Researcher: A helical surface that mixes acidic and basic side chains with patches of leucine and phenylalanine asks a binder to cover greasy groups without stranding charged ones. That is the problem posed by caspase recruitment domain-containing protein 17 isoform X1, from colubrid snakes.

The target sequence, possibly a single domain, is: MADKKLGEVRTEFIKRVNKTIIKQLLDELLCVGIMSDEEVEEVNVTDKTQDQARILIDNVRKKGPEASRRFIVFLLDRNAFLAEQLDLQAFTAVMLNLLGSACQKFRKSLT

The starting nanobody, numbered sequentially rather than by an antibody scheme, is: QVQLVESGGGLVQPGRSLRLSCAASGYDLSLRDVAWYRQAPGKQRELVASISPDGETQYADSVKGRFTISRDNGKNTVYLQMNSLKPEDTAVYYCNVAVLPYWGQGTQVTVSS

Predicted structure:
């Protein structure tokens, strides 16, 4: 299950993540409705990157397998090295619908 | 319907360069993290380089400073420029988009004197 997997990789995610990845995750999770503005602000007001990562991954895990799956697919889509280091490749099922529903205004700026 | 085609491999001497191409049809590479992997005989596949939709690149330590990944969205193609090639770089090279379980045939790179 995706939420169980996030629990397994929690420590390694916190260790390896950078502020760019956190910012991108927050934008995506807000846009797709998994995190609220208040939850995103709680992460943003936290100073240290590792504490931001703790708040972020724990928030998503607590919301269950569907939220956790979107988190994992976003990492797979946006950072192959981090996804490989966290051993997330088992979640690479053909899920184009899930990626196709990503927030469009942020995706346009990526090219 | 979706095709990823790797090309540009060959037999070269140590110290030479090659440029690999990953061309896609039926799928838009500009919206995805695209990665190059390699697999040498008797070894596990390893991640070599990636480029994000934002244009951020990452490299395995073994190739940093020698390999460059780039993207041409107008041609729906991702490249791997491989400079200062070593015998240890000998492998079949594959490009991949992680959320699609599609692997092409790869392109063979052989570095030997």
């Amino acid at each position: 299950m995706a939420d169980k997997k996030l629990g397994e990789v929690r420590t390694e995610f916190i260790k390896r993540v950078n502020k760019t990845i956190i910012k991108q995750l927050l934008d995506e999770l807000l846009c797709v409705g998994i995190m609220s503005d208040e939850e995103v602000e709680e992460v943003n007001v936290t100073d240290k990157t590792q504490d931001q990562a703790r708040i972020l991954i724990d928030n998503v895990r607590k919301k269950g397998p569907e939220a956790s799956r979107r988190f994992i697919v976003f990492l797979l889509d946006r950072n192959a090295f981090l996804a490989e280091q966290l051993d997330l490749q088992a979640f690479t099922a053909v899920m184009l619908n899930l990626l196709g529903s990503a927030c469009q205004k942020f995706r346009k700026s990526l090219t | 319907q979706v095709q990823l085609v790797e090309s540009g491999g060959g037999l070269v001497q140590p110290g030479r360069s090659l440029r690999l191409s990953c061309a896609a049809s039926g799928y838009d590479l500009s919206l995805r993290d695209v990665a190059w992997y390699r697999q040498a005989p008797g070894k596990q596949r390893e991640l070599v380089a990636s480029i994000s939709p934002d244009g951020e690149t990452q490299y395995a330590d073994s190739v940093k400073g020698r390999f460059t990944i780039s993207r041409d969205n107008g041609k729906n193609t991702v490249y791997l420029q491989m400079n200062s090639l070593k015998p240890e770089d000998t492998a079949v090279y594959y490009c991949n988009v992680a959320v699609l379980p599609y692997w092409g045939q790869g392109t063979q790179v052989t570095v030997s004197s």

Modeller: The structures and all effects on binding are a prediction model's plausible guesses, with nothing measured. The starting nanobody has no reliable placement on the target. Each design is compared with the template, meaning the best one so far.

Researcher: How does R32Q/P53I, in CDR1 and CDR2, affect recognition of the target?

Modeller: Predicted recognition suffers. The binder loses a positive charge and trades a rigid proline for a branched hydrocarbon. Neither version settles into a dependable pose, so contacts cannot explain the difference. The starting sequence remains the template.

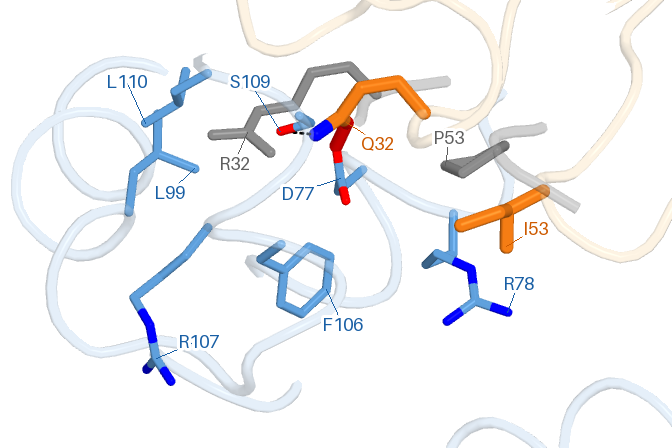
R32Q/P53I near target Asp77, Arg78 and Leu99, with old side chains gray, new ones orange and target residues blue. These views use one predicted model apiece and draw its polar contacts as dashes; only those that persist from model to model count as bonds in the text.

Researcher: Up, down or flat: what does P53R/V99A, in CDR2 and CDR3, do to binding?

Modeller: Up, in the prediction, and a credible pose appears. Binder Arg53 forms a salt bridge with target Asp77 and a hydrogen bond to its backbone, and lies against target Arg78 despite their like charges. The binder's small Ala99 also rests on Asp77. Charge pairing and a closer fit could both help, but their shares are unknown. This becomes the template.

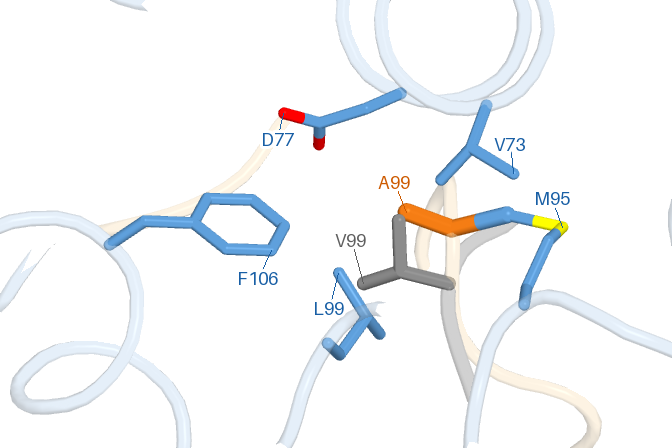
V99A near target Val73, Asp77 and Met95, with the old binder laid onto the new pose.

Researcher: Does S50M/R53M, both in CDR2, leave binding better or worse?

Modeller: Far worse, by prediction, with no trustworthy pose. In the template, binder Ser50 sits against target Phe81, where methionine may be too long. Methionine at binder position 53 also cannot form the salt bridge to Asp77. Either swap could be responsible.

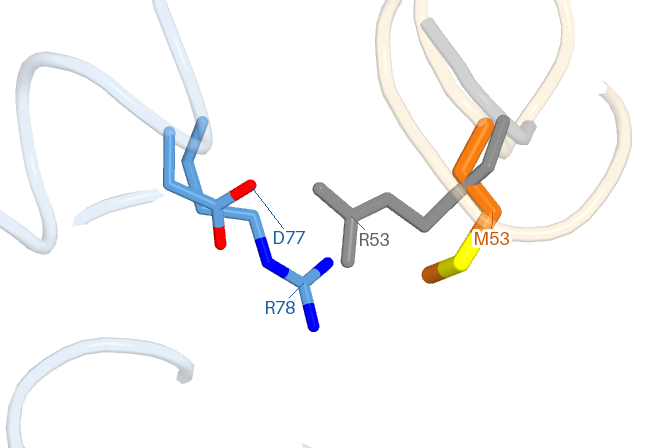
R53M near target Asp77 and Arg78, with the variant laid onto the earlier pose.

Researcher: Would Y27L/D54S/Q58I, spanning CDR1 and CDR2, tighten or loosen the grip?

Modeller: Loosen it greatly, the model suggests, and the placement becomes uncertain. Binder Tyr27 lies against target Ser109 and hydrogen-bonds to its backbone, while binder Asp54 only grazes target Gln24. Binder Gln58 hydrogen-bonds to target Asn79 and leans on Phe81. Leucine and isoleucine side chains cannot make those bonds, which may account for the loss.

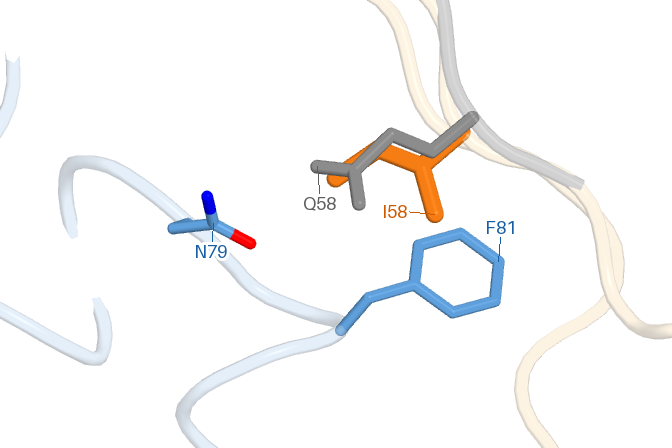
Q58I near target Asn79 and Phe81, with the variant laid onto the earlier pose.

Researcher: If I introduce S50F/A99K, in CDR2 and CDR3, does binding go down?

Modeller: Yes, predicted binding drops sharply and no clear pose survives. Lysine might seem a natural partner for target Asp77, but binder Ala99 already sits against that residue, as Ser50 does against target Phe81. Both swaps add bulk at existing contacts, so crowding is a plausible cause.

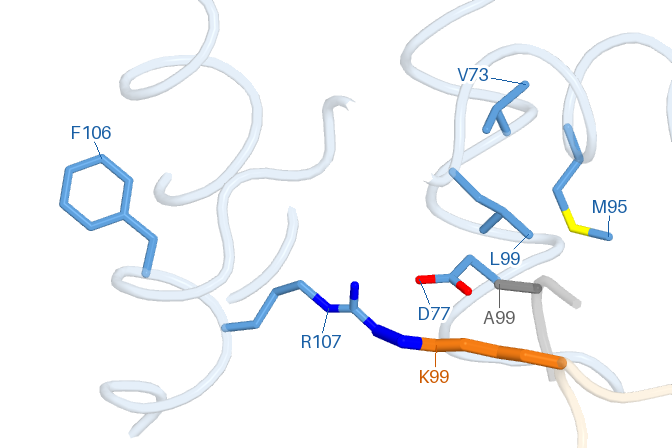
A99K near target Val73, Asp77 and Met95.

Researcher: Does Q58F alone, in CDR2, bind more tightly or more loosely than the template?

Modeller: Much more loosely, as modelled, without a reliable pose. A ring could in principle stack on target Phe81, but it gives up the amide that bonds to target Asn79. This single swap suggests that glutamine's polarity or its slim, flexible shape suits the spot.

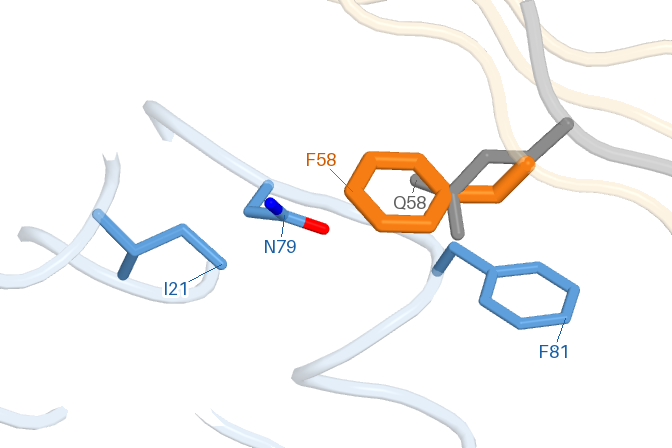
Q58F near target Ile21, Asn79 and Phe81.

Researcher: What happens to recognition with R32Y/S50R, in CDR1 and CDR2?

Modeller: It is predicted to suffer badly, and the binder has no settled position. Tyrosine cannot replace the salt bridge from binder Arg32 to target Asp77. Meanwhile, a long, charged arginine takes the place of serine beside target Phe81. Lost charge pairing and crowding are both possible explanations.

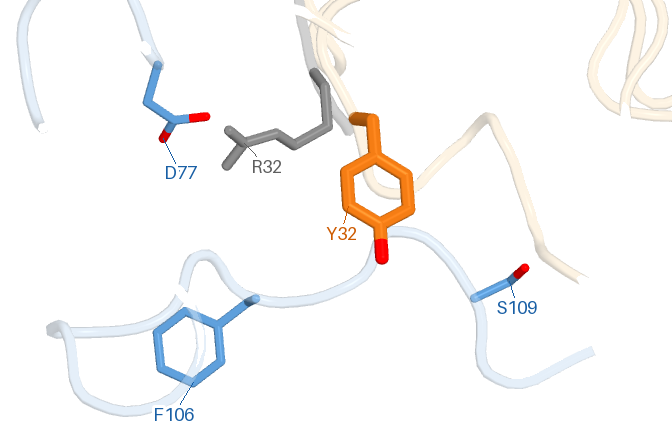
R32Y near target Asp77, Phe106 and Ser109.

Researcher: Is binding up, down or flat with the CDR2 pair S50M/Q58I?

Modeller: Far down, in the calculation, and the pose is again unresolved. Both original binder residues touch target Phe81, and Gln58 also bonds to Asn79. Surrounding an aromatic ring with greasier side chains sounds attractive, but these two may fit poorly, and the amide is gone.

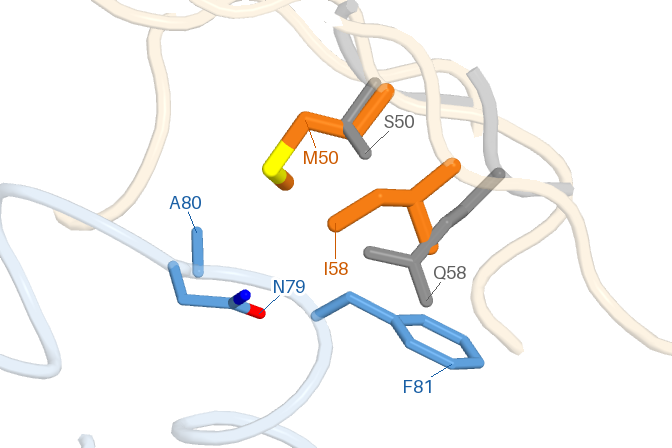
S50M/Q58I near target Asn79, Ala80 and Phe81.

Researcher: Is binding better or worse with D33L, in CDR1?

Modeller: Better, the model predicts. Binder Asp33 rests on target Arg78, whereas leucine spreads across Asp77, Arg78, Asn79 and Ala80, and its backbone hydrogen-bonds to Asp77. It plausibly helps by covering more surface and removing a negative charge near Asp77.

The pose also shifts. Binder Arg32 now reaches target Leu99, and binder Leu100 meets target Leu96. Binder Arg53 gains a salt bridge to target Glu28 but gives up its bond to the Asp77 backbone and its packing against Arg78, while binder Leu31 leaves target Ser109. This is the new template.

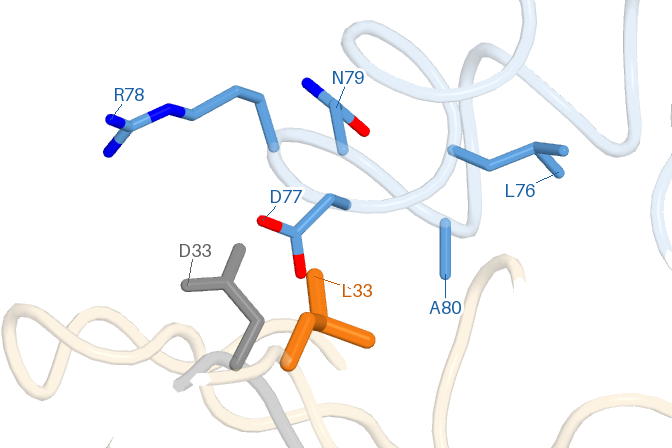
D33L beside the target stretch from Leu76 to Ala80.

Researcher: Would L31I/Y59L/P101G, one swap in each CDR, tighten or loosen the hold?

Modeller: Tighten it, according to the prediction. Binder Leu31 lies against target Arg107, while isoleucine only brushes Asp77. Binder position 59 skims target Phe81 either way, and Gly101 keeps just a faint touch on target Thr92, where proline also grazes Ala93 and Leu96. These contacts do not explain the gain, and no swap can be singled out. All three enter the template.

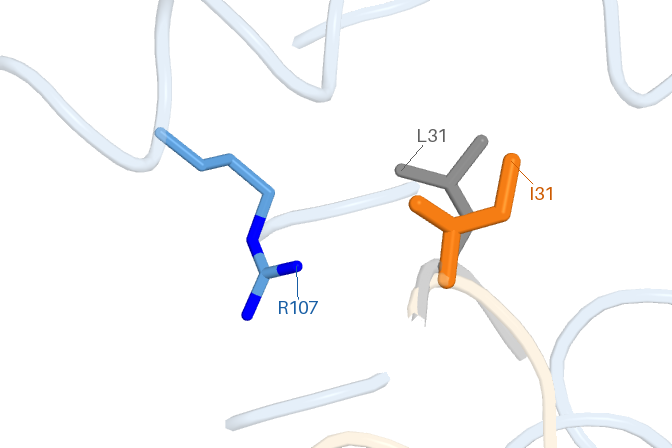
L31I near target Arg107.

Researcher: If I make L100Q in CDR3, does binding drop?

Modeller: No, it is expected to hold steady. Binder Leu100 nestles against target Leu96 and Leu99, while the polar glutamine only skims those two, Ala93 and Val94. That hydrophobic contact apparently contributes little. The template keeps leucine.

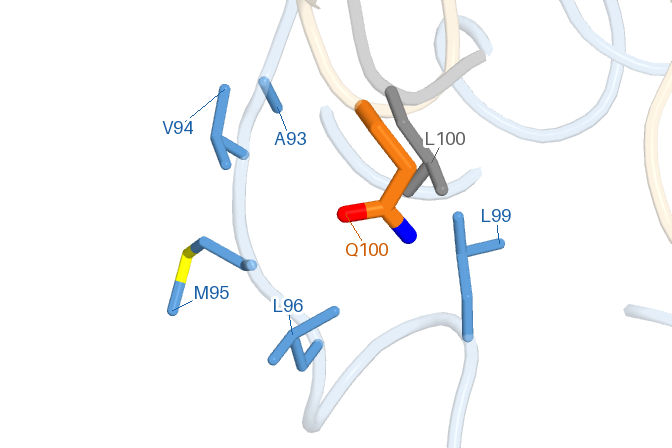
L100Q near target Ala93, Val94, Leu96 and Leu99.

Researcher: Does S50M/Q58L/L100F, across CDR2 and CDR3, bind more tightly or more loosely?

Modeller: Far more loosely, by prediction, with no convincing pose. Binder Ser50 and Gln58 both touch target Phe81, and a ring replaces the leucine facing target Leu96 and Leu99. The CDR2 swaps resemble earlier losses, but Phe100 could contribute too. Gln58 lacks its Asn79 bond in this template, so losing that bond cannot be the explanation here.

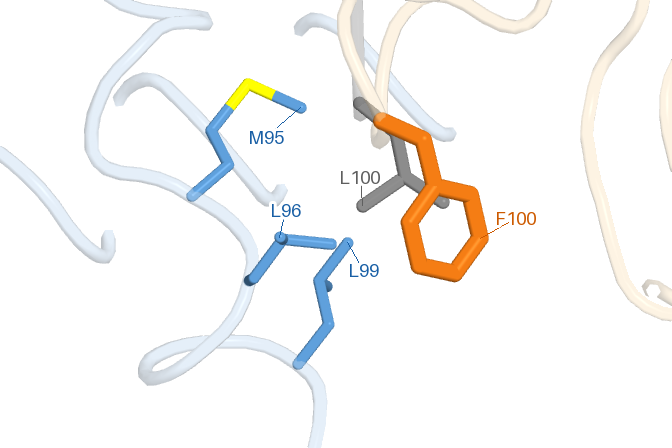
L100F near target Met95, Leu96 and Leu99, with the variant laid onto the earlier pose.

Researcher: How does S52G, in CDR2, affect recognition?

Modeller: Computed recognition looks essentially the same. Binder Ser52 only grazes target Arg78, and glycine makes no lasting contact, so there seems little to lose. Binder Gln58 regains its hydrogen bond to target Asn79 without evident benefit. The template is unchanged.

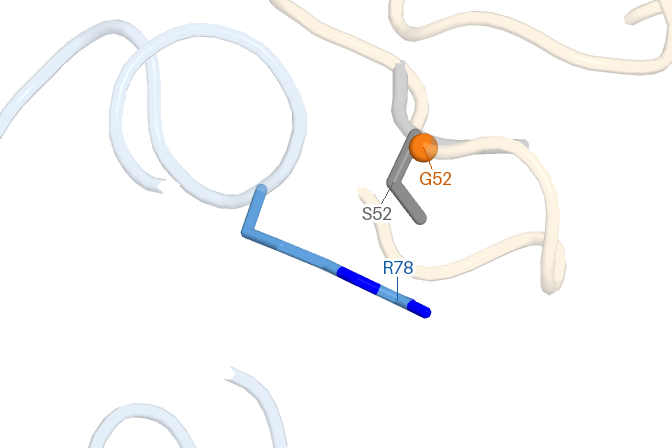
S52G near target Arg78.

Researcher: Up, down or flat for A98F/A99I/L100I, all in CDR3?

Modeller: Steeply down, as predicted. Binder Ala98 just reaches target Leu76 and Thr92, whereas phenylalanine presses on Leu76, Ala80, Ala83 and Gln89. Binder Ile99 adds target Val73 and Met95 to its Asp77 contact, and Ile100 keeps Leu96 but loses Leu99.

Elsewhere, binder Gln58 bonds to target Asn79, but framework Leu47 loses target Glu84 and binder Ser50 loses Phe81. A bulkier CDR3 may prop the neighbouring face away from the target, so extra local contact need not mean a better fit.

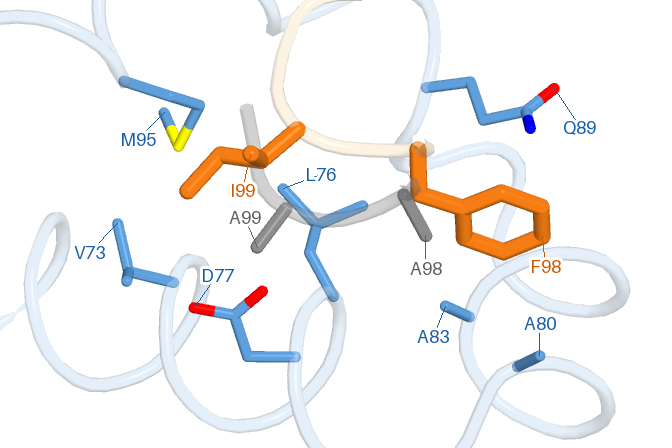
A98F/A99I near target Val73, Leu76, Asp77, Ala80, Gln89 and Met95.

Researcher: Does R53S/L59Y, in CDR2, leave binding better or worse?

Modeller: Neither; modelled binding is about equal. Binder Arg53 forms salt bridges with target Glu28 and Asp77 but also sits near the positive Arg78 and Arg107. Serine has no persistent contact, so it may shed attraction and repulsion together. The restored Tyr59 skims target Phe81 as leucine does. Framework Tyr37 gains a hydrogen bond to target Gln89, which might compensate, while binder Ser50 leaves Phe81. The template stands.

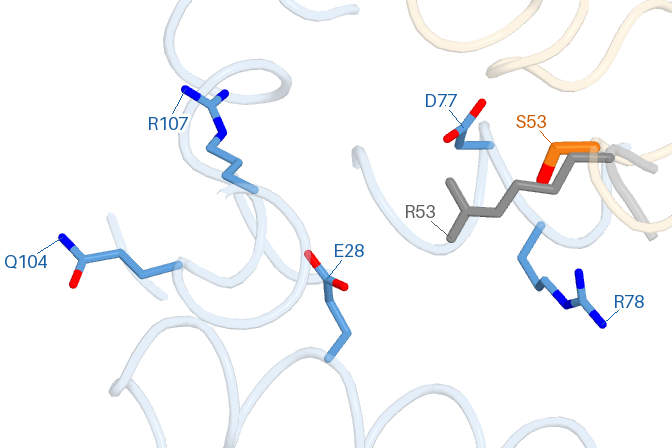
R53S near target Glu28, Asp77, Arg78 and Arg107.

Researcher: Would L100K, in CDR3, tighten or loosen the grip?

Modeller: Neither, likely, on this prediction. Lysine trades leucine's packing against target Leu96 and Leu99 for a glancing touch on Leu96. The pose shifts, with binder Asn96 hydrogen-bonding to target Gln89 and binder Ser50 leaving Phe81. As with glutamine, this position seems to tolerate a polar side chain, and the template stays.

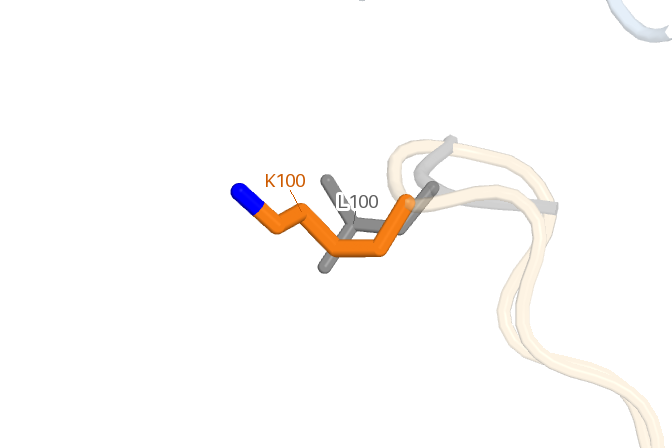
L100K with the old binder laid onto the new pose and no target residue close enough to be drawn.

Researcher: Which design is best overall, and what does this target want from a binder?

Modeller: The best carries L31I/D33L/P53R/Y59L/V99A/P101G. It is predicted to bind far better than the start, though its interface is only moderately certain.

Its sequence is: QVQLVESGGGLVQPGRSLRLSCAASGYDLSIRLVAWYRQAPGKQRELVASISRDGETQLADSVKGRFTISRDNGKNTVYLQMNSLKPEDTAVYYCNVAALGYWGQGTQVTVSS

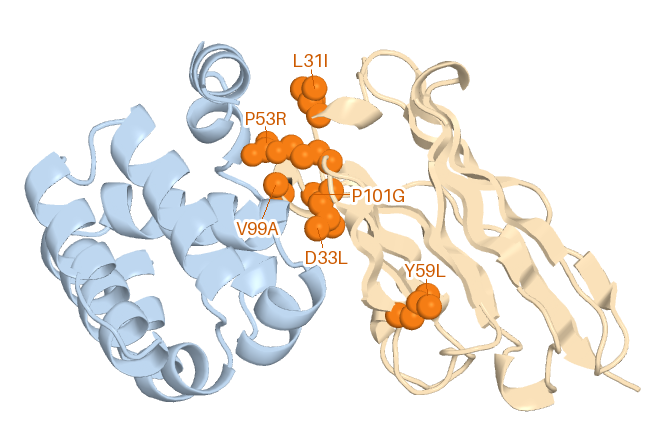
The whole final complex, with the target pale blue, the binder pale orange and side chains that differ from the start as orange spheres.

Modeller: The predictions favor an interface centred on target Asp77 through Phe81. On the binder, they favor leucine over aspartate at 33 to cover that stretch, with Arg32 pairing with Asp77 and a small Ala99 against it. Ser50 and Gln58 meet target Phe81, and framework Leu47 covers Ala80, Phe81 and Glu84.

Binder Asp54 pairs with target Arg78, and Arg53 with Glu28 and Asp77, although Arg53 appears replaceable in the later template. Binder position 52 accepts glycine, and 100 accepts leucine, glutamine or lysine.

The predictions argue against hydrophobic replacements for Gln58 and added bulk at 50, 98 or 99, though only Q58F shows this in isolation. They favor compact side chains at those small positions and a positive partner for target Asp77.